Mutating an antibody against a Thiorhodovibrio DUF2845 protein

A tryptophan on a β-strand is the most distinctive residue of this site on the DUF2845 domain-containing protein from Thiorhodovibrio. Every structure and outcome here came from prediction, not measurement.

Target: MNRHRRFMGAGTRLLLLVALWLGFTSGAWALRCGNHLVAEKDPSQKLVRYCGQPASVERLEDRRAVQAFDRQVGGYVTTFESIPYEIWTYNFGPQRFMMRITVREGLITRIESAGYGY

Starting antibody Fv: VH: QVQLQESGPGLVKPSETLSVTCTVSGGSISSIRYRWGWIRQPPGKGLEWIGSIIYKGDTYYNPSLKSRVTISVDTSKNQFSLKLSSVTAADTAVYYCARDDADPDFVPFTGDDDENNHWGQGTLVTVSS VL: DIQMTQSPSTLSASVGDSVTITCRASQSISSYLAWYQQKPGKAPKLLIYKASSLESGVPSRFSGSGSGTEFTLTISSLQPDDFATYYCQQYYNLLSTFGQGTKLEIK

Computed backbone of the complex, before any changes:
């Protein structure tokens, strides 16, 4: 995969900075389970301990470009490695948001609402 | 800091559609944190919840009014609106808009965790021929 | 649907009295209850949220308590300004509901 920044002009950098800034103004969110808050960068074990088992777990992969030495080329070439991650979905009933929680290498990396549960 | 202001027609004829708009200032209607609601009060009577809407457009209505109610959002004007169809004299009331938490357990990690309930001042709508 | 039953419907008291208004939910609402004060011709004013948390600018003579299905609003040392109608509201579920109201009248 040829990885280049298709938005890396001066206007592209400005738009990326504005988008990141607006993402921060949407705030970091936490999930309250009983008397405990669960947030990004927490271990996923904290979810299980305080919030219980998720309603579903989806196992996914990202592709990551890596450099590897190729003897026939006599230099480094780009190859791809699969990096697993999971989406944990919680349903806390119709009065609370369903939560989609991204878990990478045992850590919570994102908490998103997915509308009211059932 | 946040302010909600209702604007409505004052007078609506029976069988027509009542329409009231809430303008939000000092805060964004596009936040997923909040839900936006309508409440009414007939003269001399108690408060009746009509319905609410969240940023993504999901709506929740009082079952007794559900067949006649539509709540919508205009994010470009930072407004949300109530339409109540087929009105009768029983729909004469002061109409209030309000803001409330969408999920009290989905909170800002580094922000204020307090209740953030706000009401407009209300607008009277009279249904009369 | 969660029904909120408020009692009493009317309460007579004198300046300086302490009074208690009760709100009962038809099922548990945890602590997701608010209390409002309303004077004639005015919008309702939030007094208490989360059953017991005092809204900013509300006098400390107002207090709320309760959890689950039974809640109380207590007004200690009544002032003339406190004679009004009081409503409870549950906001536990998506179909929010109000109590019928309690009119607090001067004796």
């Amino acid at each position: 995969m040829n990885r280049h920044r298709r938005f890396m002009g001066a206007g592209t950098r400005l738009l990326l900075l504005v988008a990141l800034w607006l993402g921060f103004t949407s705030g970091a969110w936490a999930l309250r389970c009983g008397n405990h808050l669960v947030a990004e960068k927490d271990p996923s074990q904290k979810l299980v301990r305080y919030c219980g088992q998720p309603a579903s777990v989806e196992r996914l992969e990202d592709r990551r470009a890596v450099q590897a030495f190729d003897r026939q080329v006599g230099g480094y070439v780009t190859t791809f490695e699969s990096i697993p991650y999971e989406i944990w979905t919680y349903n806390f009933g119709p009065q609370r948001f369903m939560m989609r929680i991204t878990v990478r290498e045992g850590l919570i990396t994102r908490i998103e609402s997915a509308g009211y549960g059932y | 800091q946040v302010q909600l202001q209702e604007s409505g027609p004052g007078l609506v004829k029976p069988s027509e559609t009542l329409s009231v708009t809430c303008t939000v200032s000092g805060g964004s209607i596009s936040s997923i944190r909040y839900r936006w609601g309508w409440i009414r009060q007939p003269p001399g009577k108690g408060l009746e919840w009509i319905g609410s809407i969240i940023y993504k457009g999901d709506t929740y209505y009082n079952p007794s009014l559900k067949s006649r109610v539509t709540i919508s959002v205009d994010t470009s004007k930072n407004q949300f609106s109530l339409k109540l169809s087929s009105v009768t004299a029983a729909d004469t009331a002061v109409y209030y808009c309000a803001r409330d938490d969408a999920d009290p357990d989905f909170v800002p990690f580094t922000g204020d965790d307090d209740e953030n309930n706000h009401w407009g001042q209300g607008t009277l709508v009279t249904v009369s021929s | 649907d969660i029904q909120m039953t408020q009692s009493p419907s009317t309460l007579s008291a004198s300046v300086g009295d302490s009074v208690t208004i009760t709100c009962r939910a038809s099922q548990s609402i945890s602590s997701y209850l608010a209390w409002y004060q309303q004077k004639p011709g005015k919008a309702p004013k939030l007094l208490i949220y989360k059953a017991s948390s005092l809204e900013s600018g509300v006098p400390s003579r107002f207090s709320g308590s309760g959890s689950g299905t039974e809640f109380t609003l207590t007004i200690s040392s009544l002032q003339p300004d406190d004679f009004a109608t009081y409503y409870c509201q549950q906001y536990y579920n998506l179909l929010s509901t109000f109590g019928q109201g309690t009119k607090l009248e001067i004796k």

Numbering runs sequentially along each chain. In the starting model, heavy-chain CDR-H3 lay along the target stretch from A28 to R32, which includes that tryptophan, W29, and also reached target R96, F97, M99 and Y116. Each mutant was built from and compared with the template, the best design so far.

Mutant 1. Heavy-chain T110G was expected to hurt greatly. This CDR-H3 threonine had no steady target contact, yet the mutant could not be placed with confidence. Glycine may have made the loop too flexible, although the contacts offered no explanation.

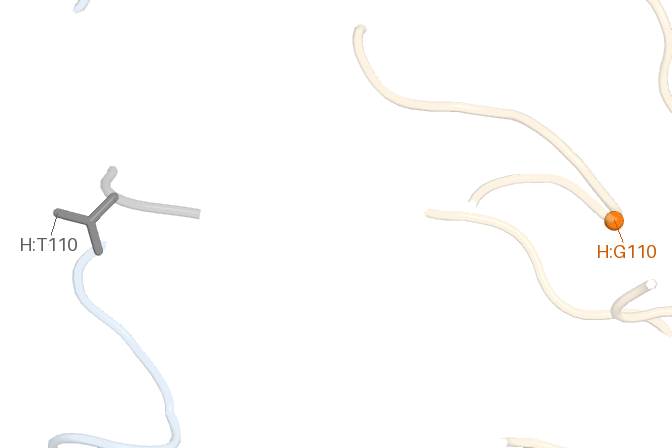
Heavy-chain T110G on the template's pose, with the old side chain gray, the new one orange, and no target residue (blue in other close-ups) near enough to draw. Here and below, any dashes link polar atoms that lie close in one sampled model; some don't hold up in repeat predictions, and the text doesn't count them.

Mutant 2. Heavy-chain A102Y, D105M and D113Y made binding far less likely, by the model. No reliable pose emerged. In the template, A102 rested against target F97, D105 formed salt bridges with target R32 and R96, and D113 made no lasting contact. Crowding by tyrosine at 102 or loss of the charge at 105 could have been responsible.

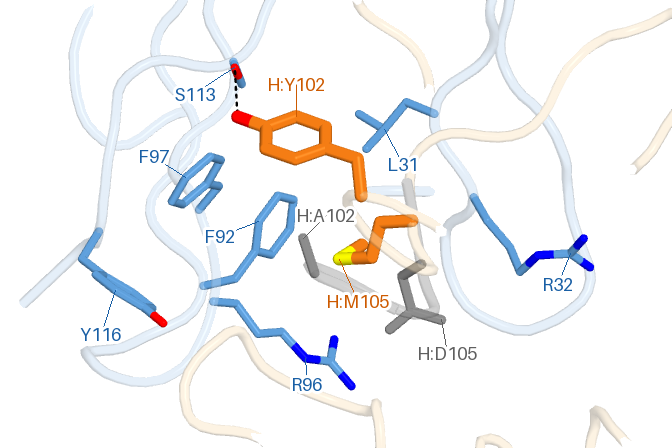
Heavy-chain D105M and A102Y with target R32, R96, F97 and Y116.

Mutant 3. Heavy-chain D103N and V107T, with light-chain Y92I, underperformed badly in silico. D103 had lain against target R96 and hydrogen-bonded to the target F97 backbone, V107 had paired its backbone with target A30, and Y92 had grazed target Q95. Removing an acid beside an arginine was a plausible cause, but the uncertain pose left all three mutations suspect.

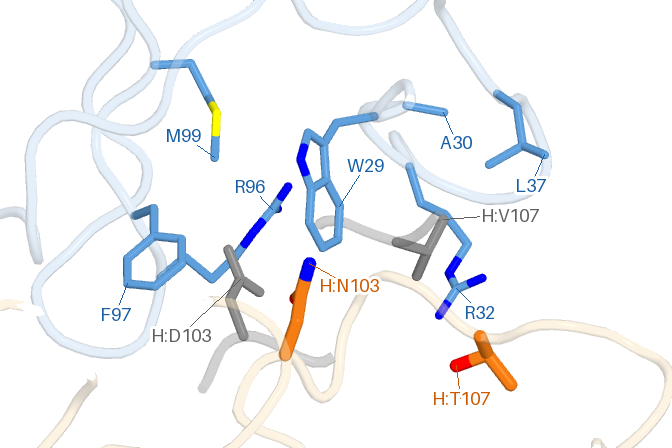
Heavy-chain D103N and V107T on the template's pose, near target A30, R96 and F97.

Mutant 4. For heavy-chain S31N, R35K and F109K, the predicted effect was strongly positive. The pose shifted. In CDR-H1, N31 now brushed target W29, while K35 touched target Y116 as lightly as the arginine had. K109 kept the backbone bond to target A28 and the packing against A28 and A39, but lost A30. Lysine may have suited a spot near target E40, though no single mutation could be credited. This mutant became the template.

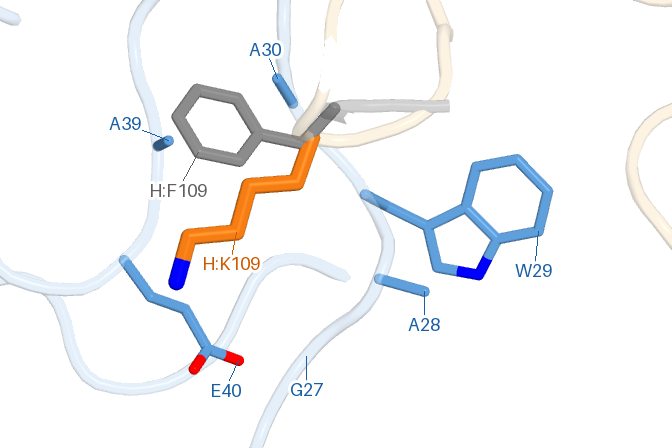
Heavy-chain F109K with target A28, A30, A39 and E40.

Mutant 5. Heavy-chain N116G with light-chain S53T outperformed the template in silico. Neither position, in CDR-H3 and CDR-L2 respectively, touched the target consistently before or after, so the contacts did not explain the gain. Both mutations were carried forward.

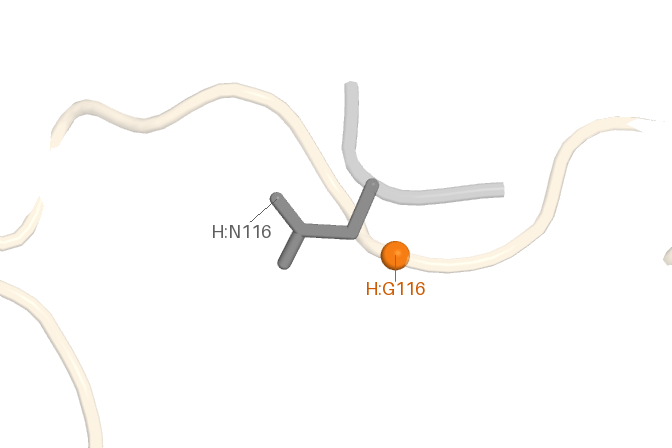
Heavy-chain N116G, with no target residue close enough to draw.

Mutant 6. Heavy-chain D103P had a strongly negative predicted effect. By now the aspartate formed a salt bridge with target R96 as well as its hydrogen bond to the target F97 backbone. Proline carries no charge and constrains the backbone, either of which might explain why no dependable pose was found.

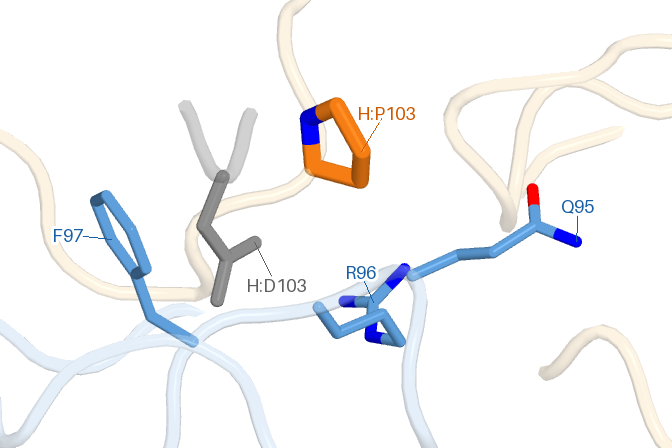
Heavy-chain D103P with target Q95, R96 and F97.

Mutant 7. Heavy-chain F106A, V107L and K109L were together expected to hurt severely. F106 had packed against target W29, F97, M99 and S113, whereas alanine reached only W29 and M99. The backbone bonds at 107 and 109 survived in a shifted pose, with L107 touching target F7. L109 met target W29 but lacked the lysine's contacts with target A39 and the E40 backbone, and heavy-chain R33 left W29. Backbone pairing alone was apparently not enough.

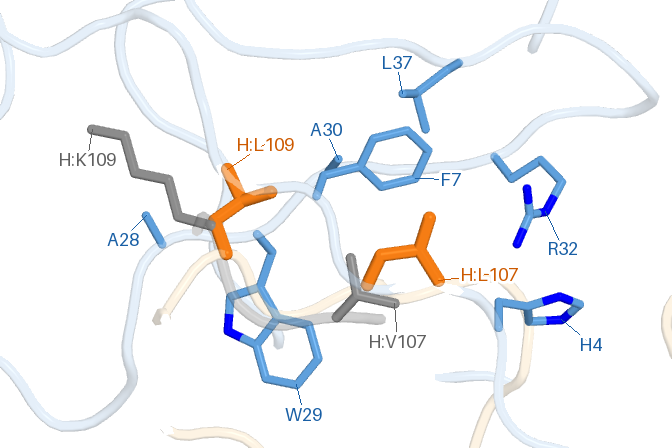
Heavy-chain K109L and V107L near target F7, A28, W29 and A30, with the template laid onto the mutant's pose.

Mutant 8. With heavy-chain Y60A and F106W and light-chain Y32E, the antibody was less likely to bind, by the model. In the shifted pose, W106 gained target A30, L31 and I111 but lost F97 and S113. Trimming Y60 in CDR-H2 removed its contact with target Y116, and the new glutamate in CDR-L1 only skimmed target Q95, where the tyrosine had leaned on R96. The lost aromatic packing may have outweighed the tryptophan's wider reach.

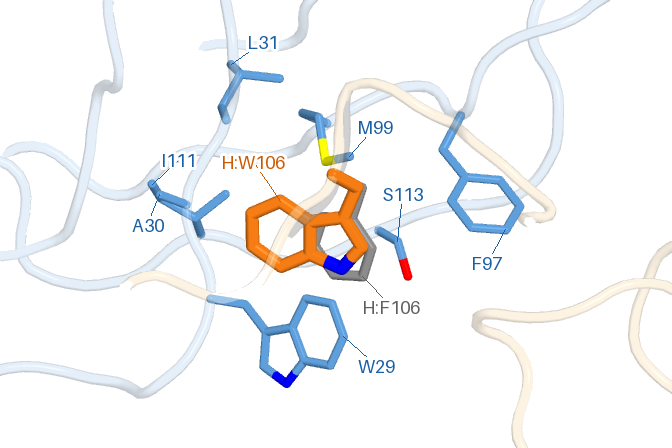
Heavy-chain F106W among target W29, L31, F97, M99 and I111.

Mutant 9. Heavy-chain Y60F, F106D and V107F fell far below the template in silico. The model could not settle on a pose. Y60 had contacted target Y116 and V107 target A30, but the likeliest problem was at 106, where a charge replaced a ring nestled among target W29, F97 and M99. That remained an inference, since three residues changed.

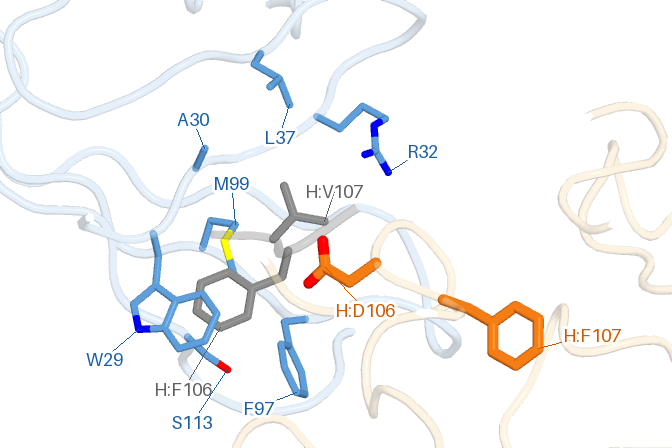
Heavy-chain F106D and V107F on the template's pose, near target W29, A30, F97 and M99.

Mutant 10. Light-chain L94Y was expected to hurt. This CDR-L3 position kept its contact with target Y116 but exchanged target Q95 for P94. An unfavorable approach between light-chain K50 and target R32, both positive, also disappeared, without rescuing the mutant. The smaller leucine may simply have fitted better.

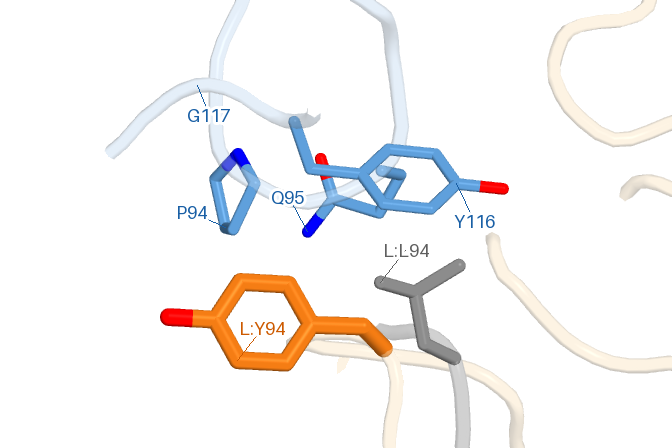
Light-chain L94Y with target P94, Q95 and Y116.

Mutant 11. Heavy-chain D103E made the antibody much less likely to bind, by the model. Glutamate retained the salt bridge to target R96 and both the hydrogen bond and packing with target F97. However, it no longer packed against R96, and the pose moved. Together with the proline result, this suggested that the position needed aspartate's short reach as well as its charge.

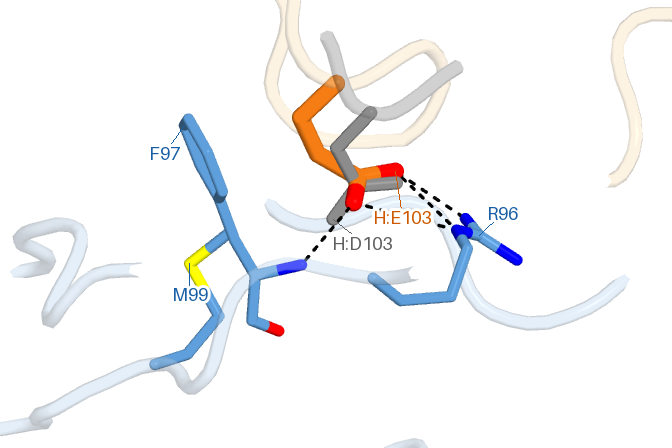
Heavy-chain D103E with target R96, F97 and M99.

Mutant 12. Heavy-chain D101L was expected to help. The CDR-H3 aspartate had made no steady target contact, whereas leucine packed against target W29. Heavy-chain Y34 also reached W29, and heavy-chain F106 gained target A30 and I111 while giving up S113. Replacing a charge with a nonpolar side chain probably enclosed the tryptophan better. This mutant became the template.

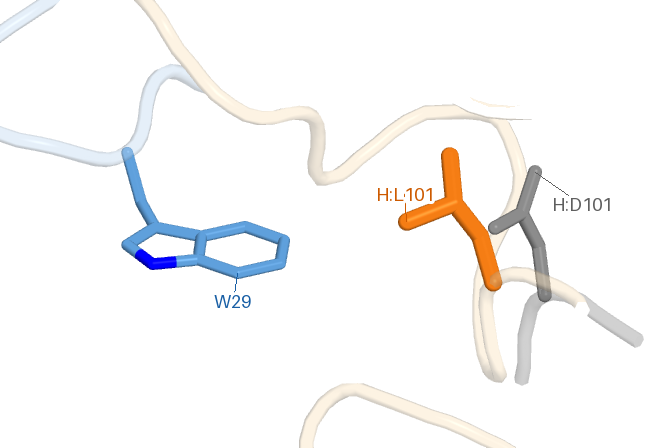
Heavy-chain D101L beside target W29.

Mutant 13. For heavy-chain Y34F and F106P, the predicted effect was sharply negative, and no credible pose remained. Y34 in CDR-H1 had touched target W29, and F106 had spanned target W29, A30, F97, M99 and I111. Proline could hardly cover that surface and may have distorted the loop, though the lost tyrosine hydroxyl could not be ruled out.

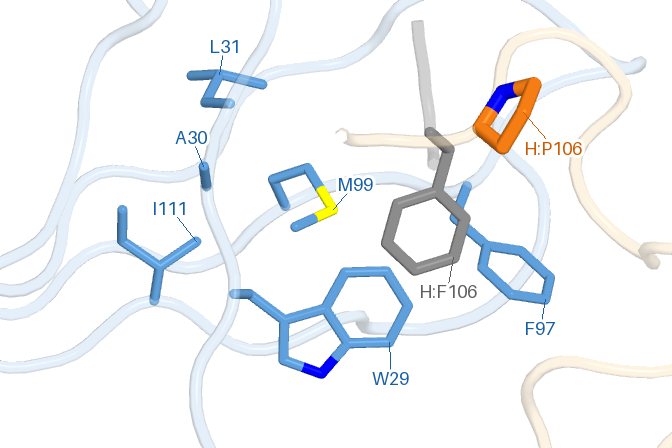
Heavy-chain F106P among target W29, A30, F97, M99 and I111.

Mutant 14. Heavy-chain K109W underperformed in silico. Tryptophan held on to target A28, including the backbone bond, but lost A39. Heavy-chain Y34 and L101 left target W29, and heavy-chain P104 left target R96. New contacts from heavy-chain I32 to target W29 and heavy-chain V107 to target A30 evidently did not compensate. The bulky ring may have disturbed the surrounding packing.

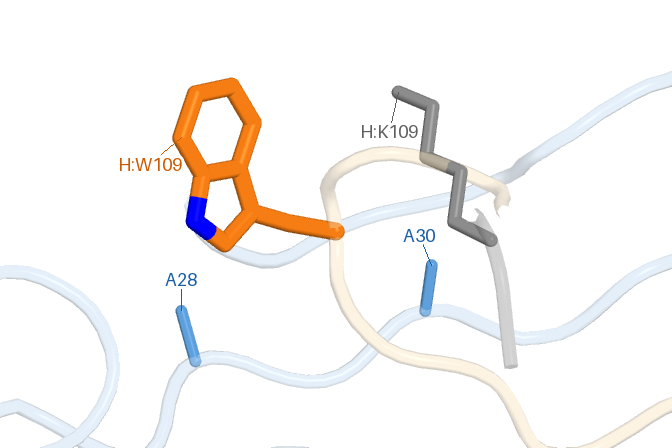
Heavy-chain K109W near target A28 and A30, with the template laid onto the mutant's pose.

Mutant 12 was the best overall, with a confidently modelled interface and a far better predicted chance of binding than the start. It carried heavy-chain S31N, R35K, D101L, F109K and N116G, plus light-chain S53T.

Final antibody: VH: QVQLQESGPGLVKPSETLSVTCTVSGGSISNIRYKWGWIRQPPGKGLEWIGSIIYKGDTYYNPSLKSRVTISVDTSKNQFSLKLSSVTAADTAVYYCARDLADPDFVPKTGDDDEGNHWGQGTLVTVSS VL: DIQMTQSPSTLSASVGDSVTITCRASQSISSYLAWYQQKPGKAPKLLIYKASTLESGVPSRFSGSGSGTEFTLTISSLQPDDFATYYCQQYYNLLSTFGQGTKLEIK

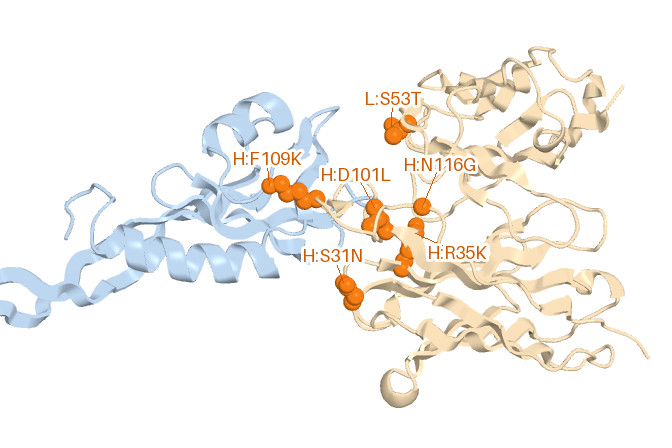
The final complex, with the target pale blue, the antibody pale orange and the mutated side chains as orange spheres.

Against this target, the predictions favored a CDR-H3 whose backbone at heavy-chain 105, 107 and 109 paired with target R32, A30 and A28. Around target W29 they favored nonpolar packing, from leucine at heavy-chain 101 and from phenylalanine at 106, which also covered target F97, M99 and I111. Aspartates at heavy-chain 103 and 105 met target R96. Lysine was preferred to tryptophan at heavy-chain 109, and leucine to tyrosine at light-chain 94, beside target Y116.

The predictions disfavored proline or even glutamate at heavy-chain 103, and glycine at heavy-chain 110. Every mutant that replaced heavy-chain D105, F106 or V107 also fared worse, although those positions were never changed alone.